# Fitting a nanobody to a SnoaL-like protein

A glutamate makes an unusual centerpiece for a binding site otherwise rich in leucine, valine, isoleucine and phenylalanine. This one sits on a strand of our target, a SnoaL-like domain-containing protein from Sphingomonadales.

Target sequence: MFTGPLEDRLAIHELNGTYADGVVRADAETWASVWAEDADWDLMGHQTHGRDAIVAFWKGAMGGLQAVSFHCVPCMIEVTGNTAKSRVQTQEILKPRDGKARHVGGLYEDELRKVDGRWLFTSRTFKIIAEFGVEG

Starting nanobody: EVQLVESGGGLVQPGRSLTLSCAASGFTISKYVMGWYRQAPGKQRELVAAIYDDGTSYADSVKGRFTISRDNAKNSIYLQMNSLRPEDTALYYCAAFDAATYTIYWGQGTQVTVSS

All structures and binding outcomes here are computed predictions, not assay results. Numbering runs sequentially along each chain, without an antibody scheme.

Initially, Tyr102 in the binder's CDR3 loop hydrogen-bonds to that glutamate, Glu92, while binder Tyr37, Ile104 and Trp106 gather around target His46. Each variant alters the best binder so far, called the template.

## Gly52, Leu97 and Ser100

The first variant has glycine in place of Tyr52 in CDR2, plus leucine in place of Phe97 and serine in place of Ala100 in CDR3. On the target, the tyrosine touches Gly60, the phenylalanine Leu43, Phe57 and Ala61, and the alanine Pro96 and Arg102. Predicted binding is weaker. No reliable pose emerges to explain why.

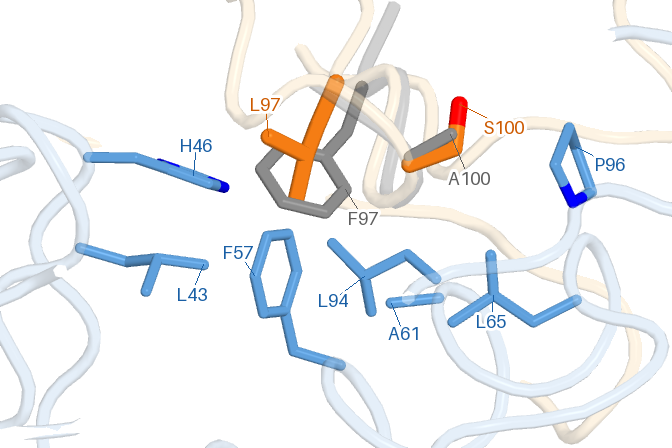
Binder Ser100 and Leu97 near target Phe57 and Pro96, with old side chains gray, new ones orange and target residues blue. These views use one predicted model apiece and draw its polar contacts as dashes; the text counts only contacts that most of the models share.

## Tyr31, Asp99 and Asp101

CDR1 takes tyrosine in place of Lys31, and CDR3 takes aspartates in place of Ala99 and Thr101. The originals touch target Asp98, Ala61 with Leu65, and Arg102, respectively. The calculation disfavors this variant and cannot place it confidently. Putting charge beside nonpolar residues may contribute.

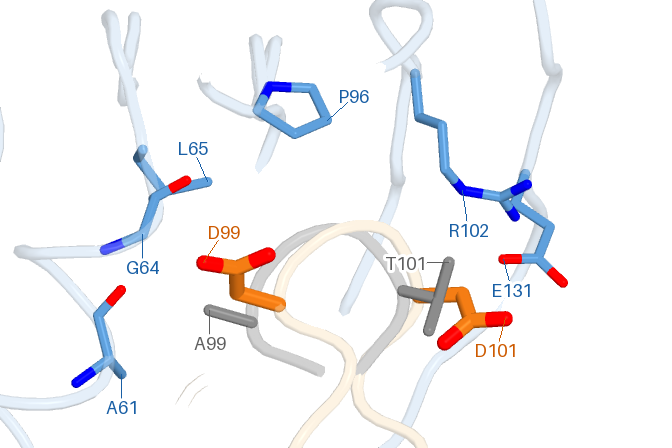
Binder Asp99 and Asp101 with target Ala61, Leu65 and Arg102.

## Leu97 and Ser104

Leucine in place of Phe97, against target Leu43, Phe57 and Ala61, now comes with serine in place of CDR3's Ile104, against target His46. The pair is expected to enhance affinity and becomes the template.

The binder shifts: Leu97 meets target Leu43, His46 and Phe57, Ser104 hydrogen-bonds to the histidine, and the framework gains hydrogen bonds to target Gln47. A hydroxyl may suit the polar histidine ring, though neither replacement is tested alone.

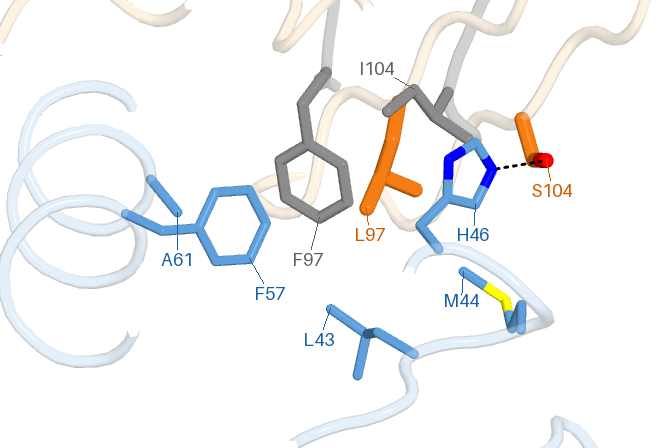
Binder Leu97 and Ser104 with target Leu43, His46 and Phe57.

## Ser95, Gln97 and Asp101

CDR3 receives serine in place of Ala95, glutamine in place of Leu97 and aspartate in place of Thr101. On the target, the alanine grazes His46, the leucine meets Leu43, His46 and Phe57, and the threonine contacts Pro96 and Arg102. The modelled interaction gets much weaker, with no dependable pose. Glutamine's amide plausibly suits the greasy patch poorly.

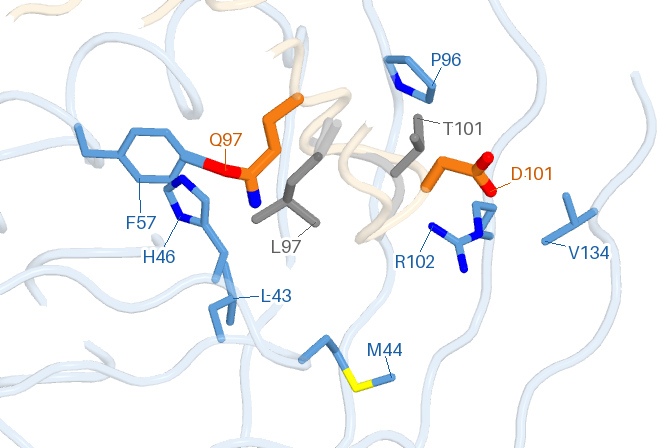
Binder Gln97 and Asp101 with target Leu43, Phe57 and Arg102.

## Ile33, His97 and Ile100

Here isoleucines stand in place of CDR1's Val33 and CDR3's Ala100, with histidine in place of Leu97. The valine and leucine share target Phe57, while the alanine touches target Gly64 and Leu65. This set is strongly disfavored by the calculation. Its geometry is uncertain, but polarity at binder position 97 is again a suspect.

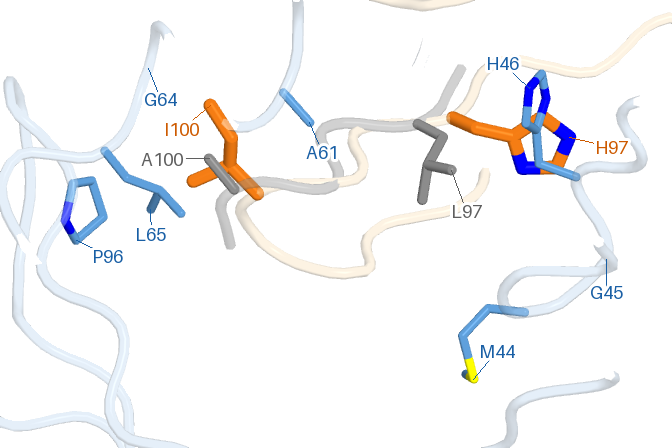
Binder Ile100 and His97 with target His46, Gly64 and Leu65.

## Phe97 and Trp100

Phenylalanine returns in place of Leu97, beside target Leu43, His46 and Phe57, with tryptophan in place of Ala100, beside target Gly64 and Leu65. Predicted binding is far weaker. The phenylalanine keeps the same partners and the tryptophan reaches target Leu94, Pro96 and Arg102, but binder Leu47 loses its hydrogen bond to target Gln47. The added bulk may disturb the overall fit.

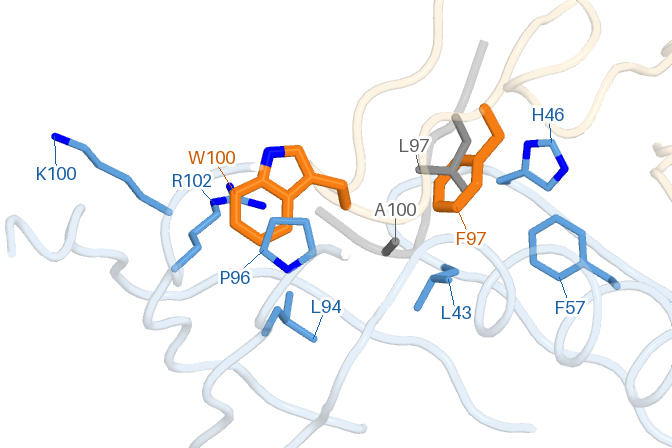
Binder Trp100 and Phe97 with target Phe57, Leu94 and Pro96.

## Gln33, Gly52 and Ser100

This variant puts glutamine in place of Val33, glycine in place of Tyr52 and serine in place of Ala100. The valine rests on target Phe57, the tyrosine only brushes that helix, and the alanine meets target Gly64 and Leu65. Together they are predicted to stabilize the complex, and all three carry forward.

Binder Gln33 hydrogen-bonds to the backbone of target Phe57 and lies against Gly60 and Ala61 there. The serine touches target Leu65 and Pro96, while the glycine has no lasting partner. Glutamine's reach probably helps where a helix's small side chains leave its backbone accessible.

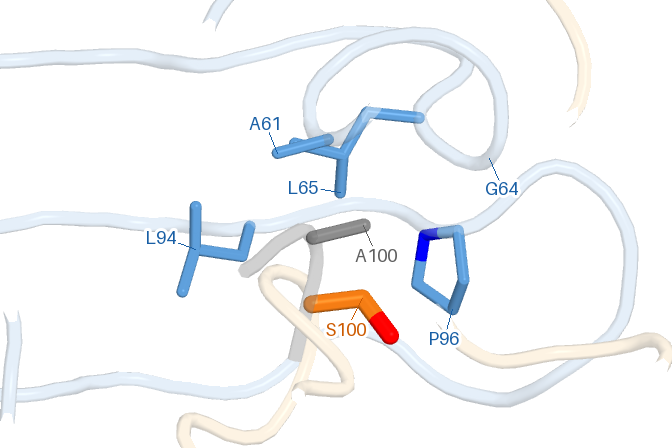
Binder Ser100 with target Gly64, Leu65 and Pro96.

## Asp31

Aspartate goes in place of Lys31, which has no persistent target contact in this template. The replacement is expected to reduce affinity sharply, and no trustworthy pose results. Repulsion from target Asp98 is conceivable, but the contacts do not explain the loss.

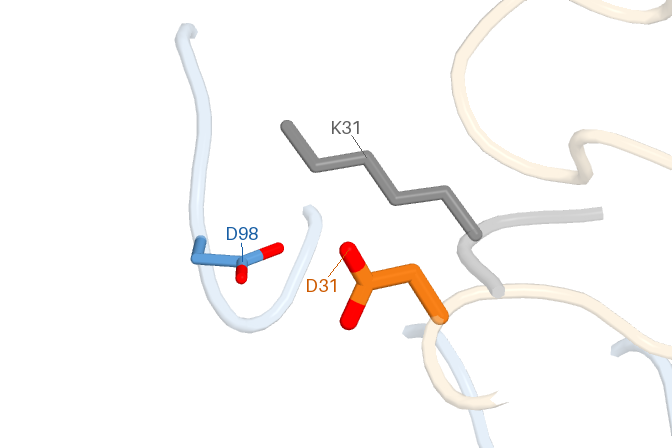
Binder Asp31 with target Asp98.

## Ile57, Trp100 and Lys102

Next come isoleucine in place of CDR2's Ser57, tryptophan in place of Ser100 and lysine in place of Tyr102. On the target, these respectively bond to Ala53's backbone, touch Leu65 and Pro96, and bond to Glu92 amid hydrophobic residues. The modelled interaction weakens greatly. Lysine forms a salt bridge with target Glu92 but misses Phe126, and isoleucine loses the backbone bond. Charge pairing may be a poor substitute for an aromatic ring here.

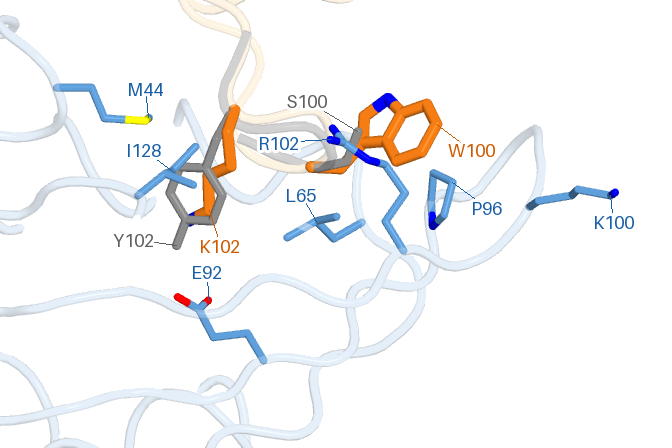
Binder Lys102 and Trp100 with target Leu65, Glu92 and Pro96.

## Glu55

CDR2 gets glutamate in place of Gly55, which makes no regular contact. Predicted binding is stronger, making this the template. The new side chain lies along target Ala56, Lys59 and Gly60, so the gain likely comes from covering more helix, perhaps aided by the lysine's positive charge.

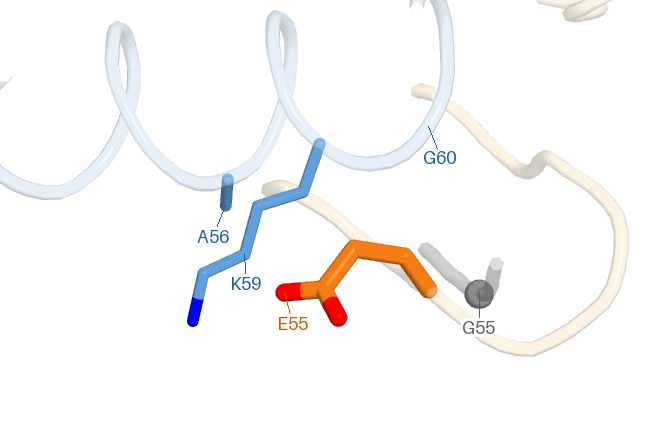
Binder Glu55 with target Ala56, Lys59 and Gly60.

## Asp31, Pro56 and Ala57

Aspartate in place of Lys31 joins proline in place of Thr56 and alanine in place of Ser57. The lysine now forms a salt bridge with target Asp98, the threonine skims target Ala56, and the serine bonds to target Ala53. Predicted binding is essentially unchanged, so the template stays.

Binder Asp53 gains hydrogen bonds to the target backbone at Gly60 and Gly64, possibly offsetting the lost salt bridge and binder Glu55's lost contacts. The cost of aspartate at position 31 seems to depend on context.

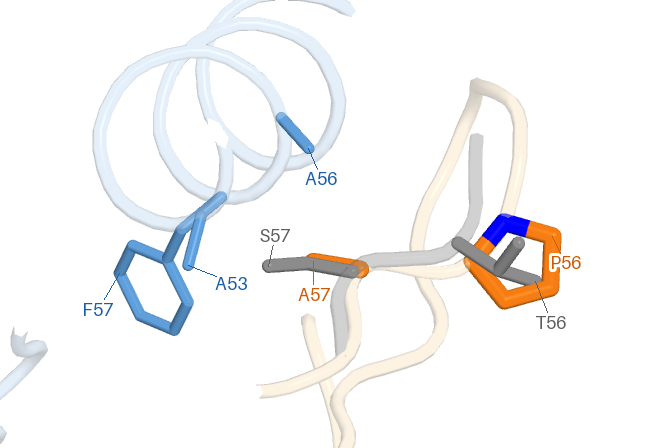
Binder Ala57 and Pro56 with target Ala53, Ala56 and Phe57.

## Ser95, Val97 and Arg100

CDR3 takes serine in place of Ala95, valine in place of Leu97 and arginine in place of Ser100. Their target neighbors are His46 (lightly), His46 with Phe57, and Leu65 with Pro96. The combination is predicted to destabilize the complex severely. Arginine pairs with target Asp98, but valine falls short of target Phe57 and binder Gln33 loses its hydrogen bonds, suggesting a loosened hold on the helix.

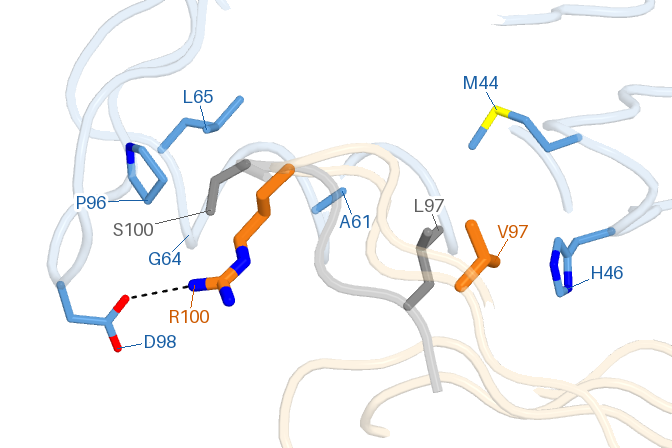
Binder Arg100 and Val97 with target His46, Leu65 and Asp98.

## Val33, Gly55 and Asn57

Valine in place of Gln33, glycine in place of Glu55 and asparagine in place of Ser57 alter three contacts with the target helix between Ala53 and Ala61. The calculation heavily disfavors them. The binder moves, and these positions lose their hydrogen bonds and most of their packing, which probably accounts for the decline.

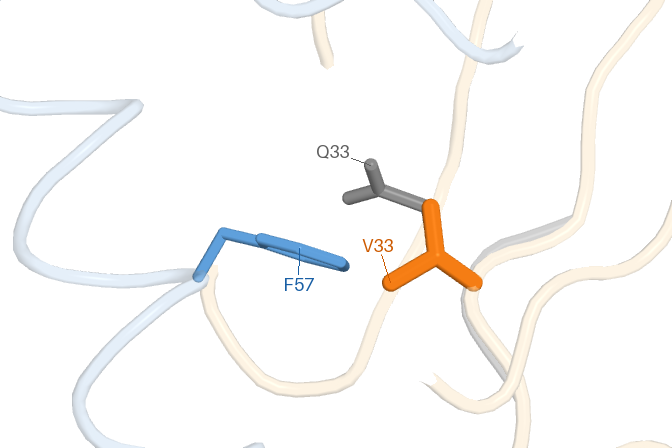
Binder Val33 with target Phe57, the old binder laid onto the new pose.

## Phe55, Pro97 and His102

This variant has phenylalanine in place of Glu55, proline in place of Leu97 and histidine in place of Tyr102. The originals meet the target around Lys59, Phe57 and Glu92, respectively. Expected affinity falls steeply, and the binder finds no convincing placement. Proline may distort CDR3, and histidine lacks tyrosine's reach.

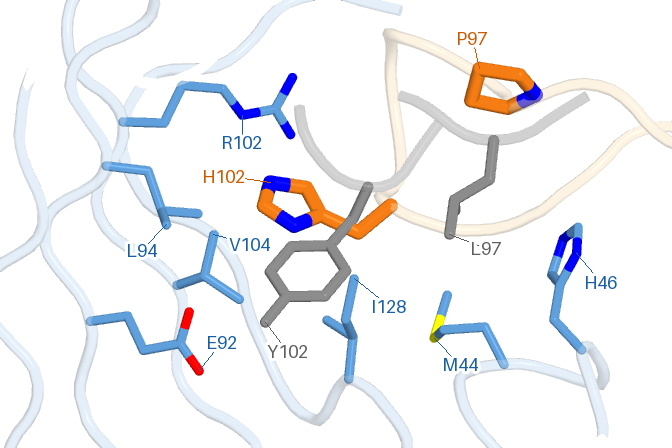
Binder His102 and Pro97, laid onto the earlier pose, with target His46 and Glu92.

## Pro56, Ala57 and Leu99

Proline in place of Thr56 and alanine in place of Ser57, beside target Ala53, Ala56 and Phe57, now accompany leucine in place of Ala99, which touches target Ala61. The modelled interaction gets stronger, and this becomes the template.

Leucine keeps the alanine's partner. Binder Glu55 lets go, while binder Asp53 forms a backbone hydrogen bond with target Gly60 and binder Asp54 meets target Lys59. Relative to the earlier Pro56 variant, the advantage could come from the larger leucine, from keeping binder Lys31, or both.

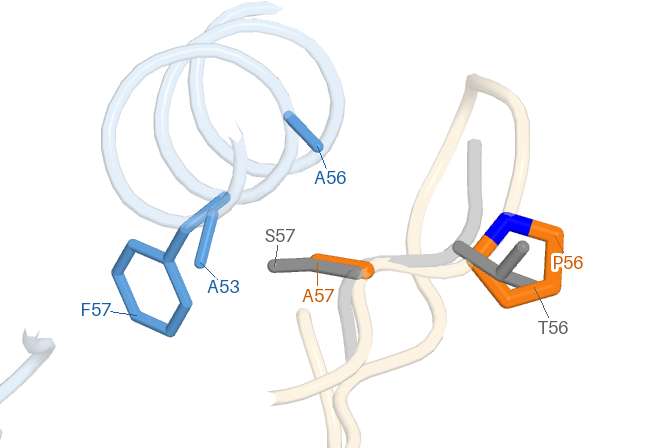
Binder Ala57 and Pro56 beside target Ala53, Ala56 and Phe57.

## Tyr33 and Glu96

Tyrosine goes in place of Gln33, which bonds to the target backbone at Phe57 and Ala61, and glutamate in place of CDR3's Ala96, which grazes target His46. Predicted binding is much weaker, with no reliable structure. Crowding at the helix or a buried charge could be responsible.

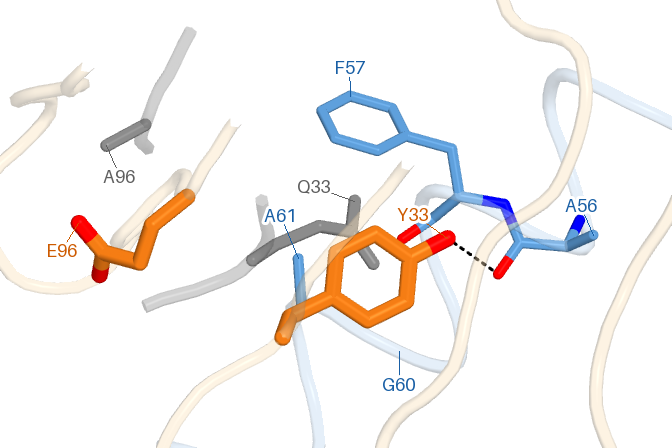
Binder Tyr33 and Glu96 with target Phe57, Gly60 and Ala61.

## Arg33, Asp100 and Asn102

The replacements are arginine in place of Gln33, aspartate in place of Ser100 and asparagine in place of Tyr102. The originals contact the target's helix, its Leu65 and Pro96, and its Glu92 patch. The calculation strongly disfavors the variant and leaves its pose unresolved. Disturbing two hydrogen-bonding anchors at once is a likely cause.

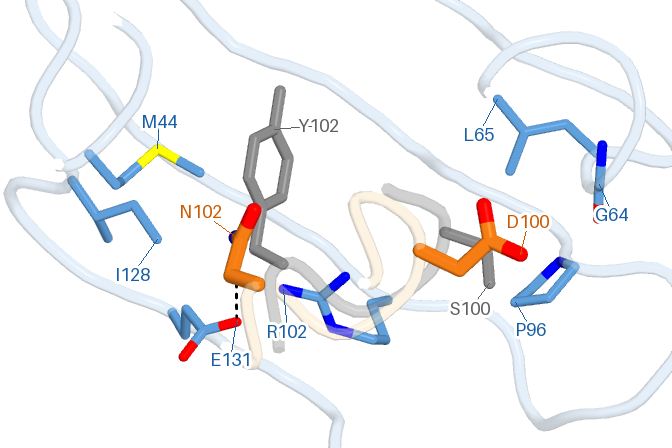
Binder Asn102 and Asp100 with target Leu65, Pro96 and Ile128.

## Met33, Gln100 and Glu101

Methionine in place of Gln33 comes with glutamine in place of Ser100 and glutamate in place of Thr101. The old target partners are the helix backbone, Leu65 with Pro96, and Arg102. The set is expected to reduce affinity greatly. Glutamate gains a salt bridge to target Arg102 and glutamine bonds to target Gly64, but methionine packs without hydrogen-bonding to the helix. That loss may outweigh the gains.

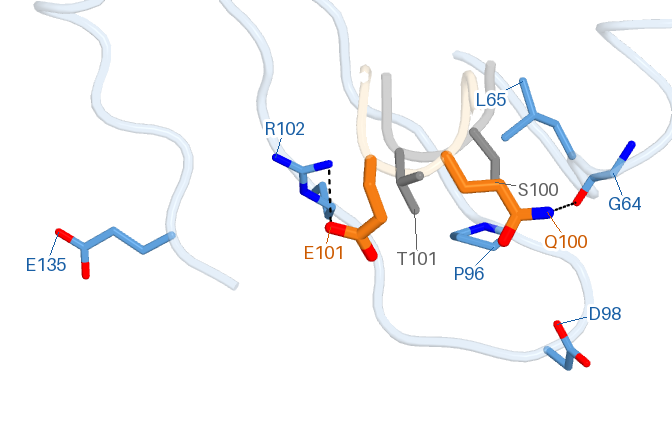
Binder Gln100 and Glu101 with target Gly64, Pro96 and Arg102.

## What this target wants

The best design carries Gln33, Gly52, Glu55, Pro56, Ala57, Leu97, Leu99, Ser100 and Ser104. Its interface is confidently modelled, and its predicted binding is far stronger than the starting nanobody's.

Final sequence: EVQLVESGGGLVQPGRSLTLSCAASGFTISKYQMGWYRQAPGKQRELVAAIGDDEPAYADSVKGRFTISRDNAKNSIYLQMNSLRPEDTALYYCAALDLSTYTSYWGQGTQVTVSS

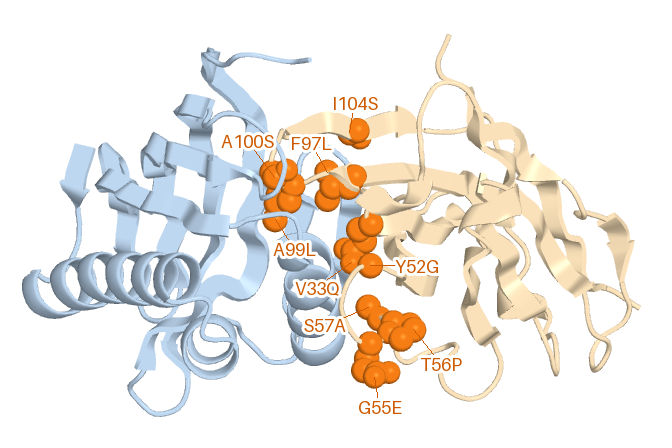
The final complex, with the target pale blue, the binder pale orange and side chains that differ from the start as orange spheres.

The predictions favor a binder that holds three regions. At the target's Glu92 patch, binder Tyr102 supplies both a ring and a hydroxyl. Along the helix bearing target Phe57, binder Gln33 offers an amide to the backbone, Leu97 adds medium-sized hydrophobic packing, and CDR2 lies close. Around target His46 and Gln47, binder Tyr37, Ser104 and the Leu47 backbone provide hydrogen bonds, with Trp106 packing alongside.

The predictions also favor a small residue at binder position 100. They argue against polar or shorter side chains at 97, acidic ones at 101, and giving up Gln33 or Tyr102, although this evidence comes from combined replacements. New salt bridges do not rescue any modelled variant that also disturbs those anchors.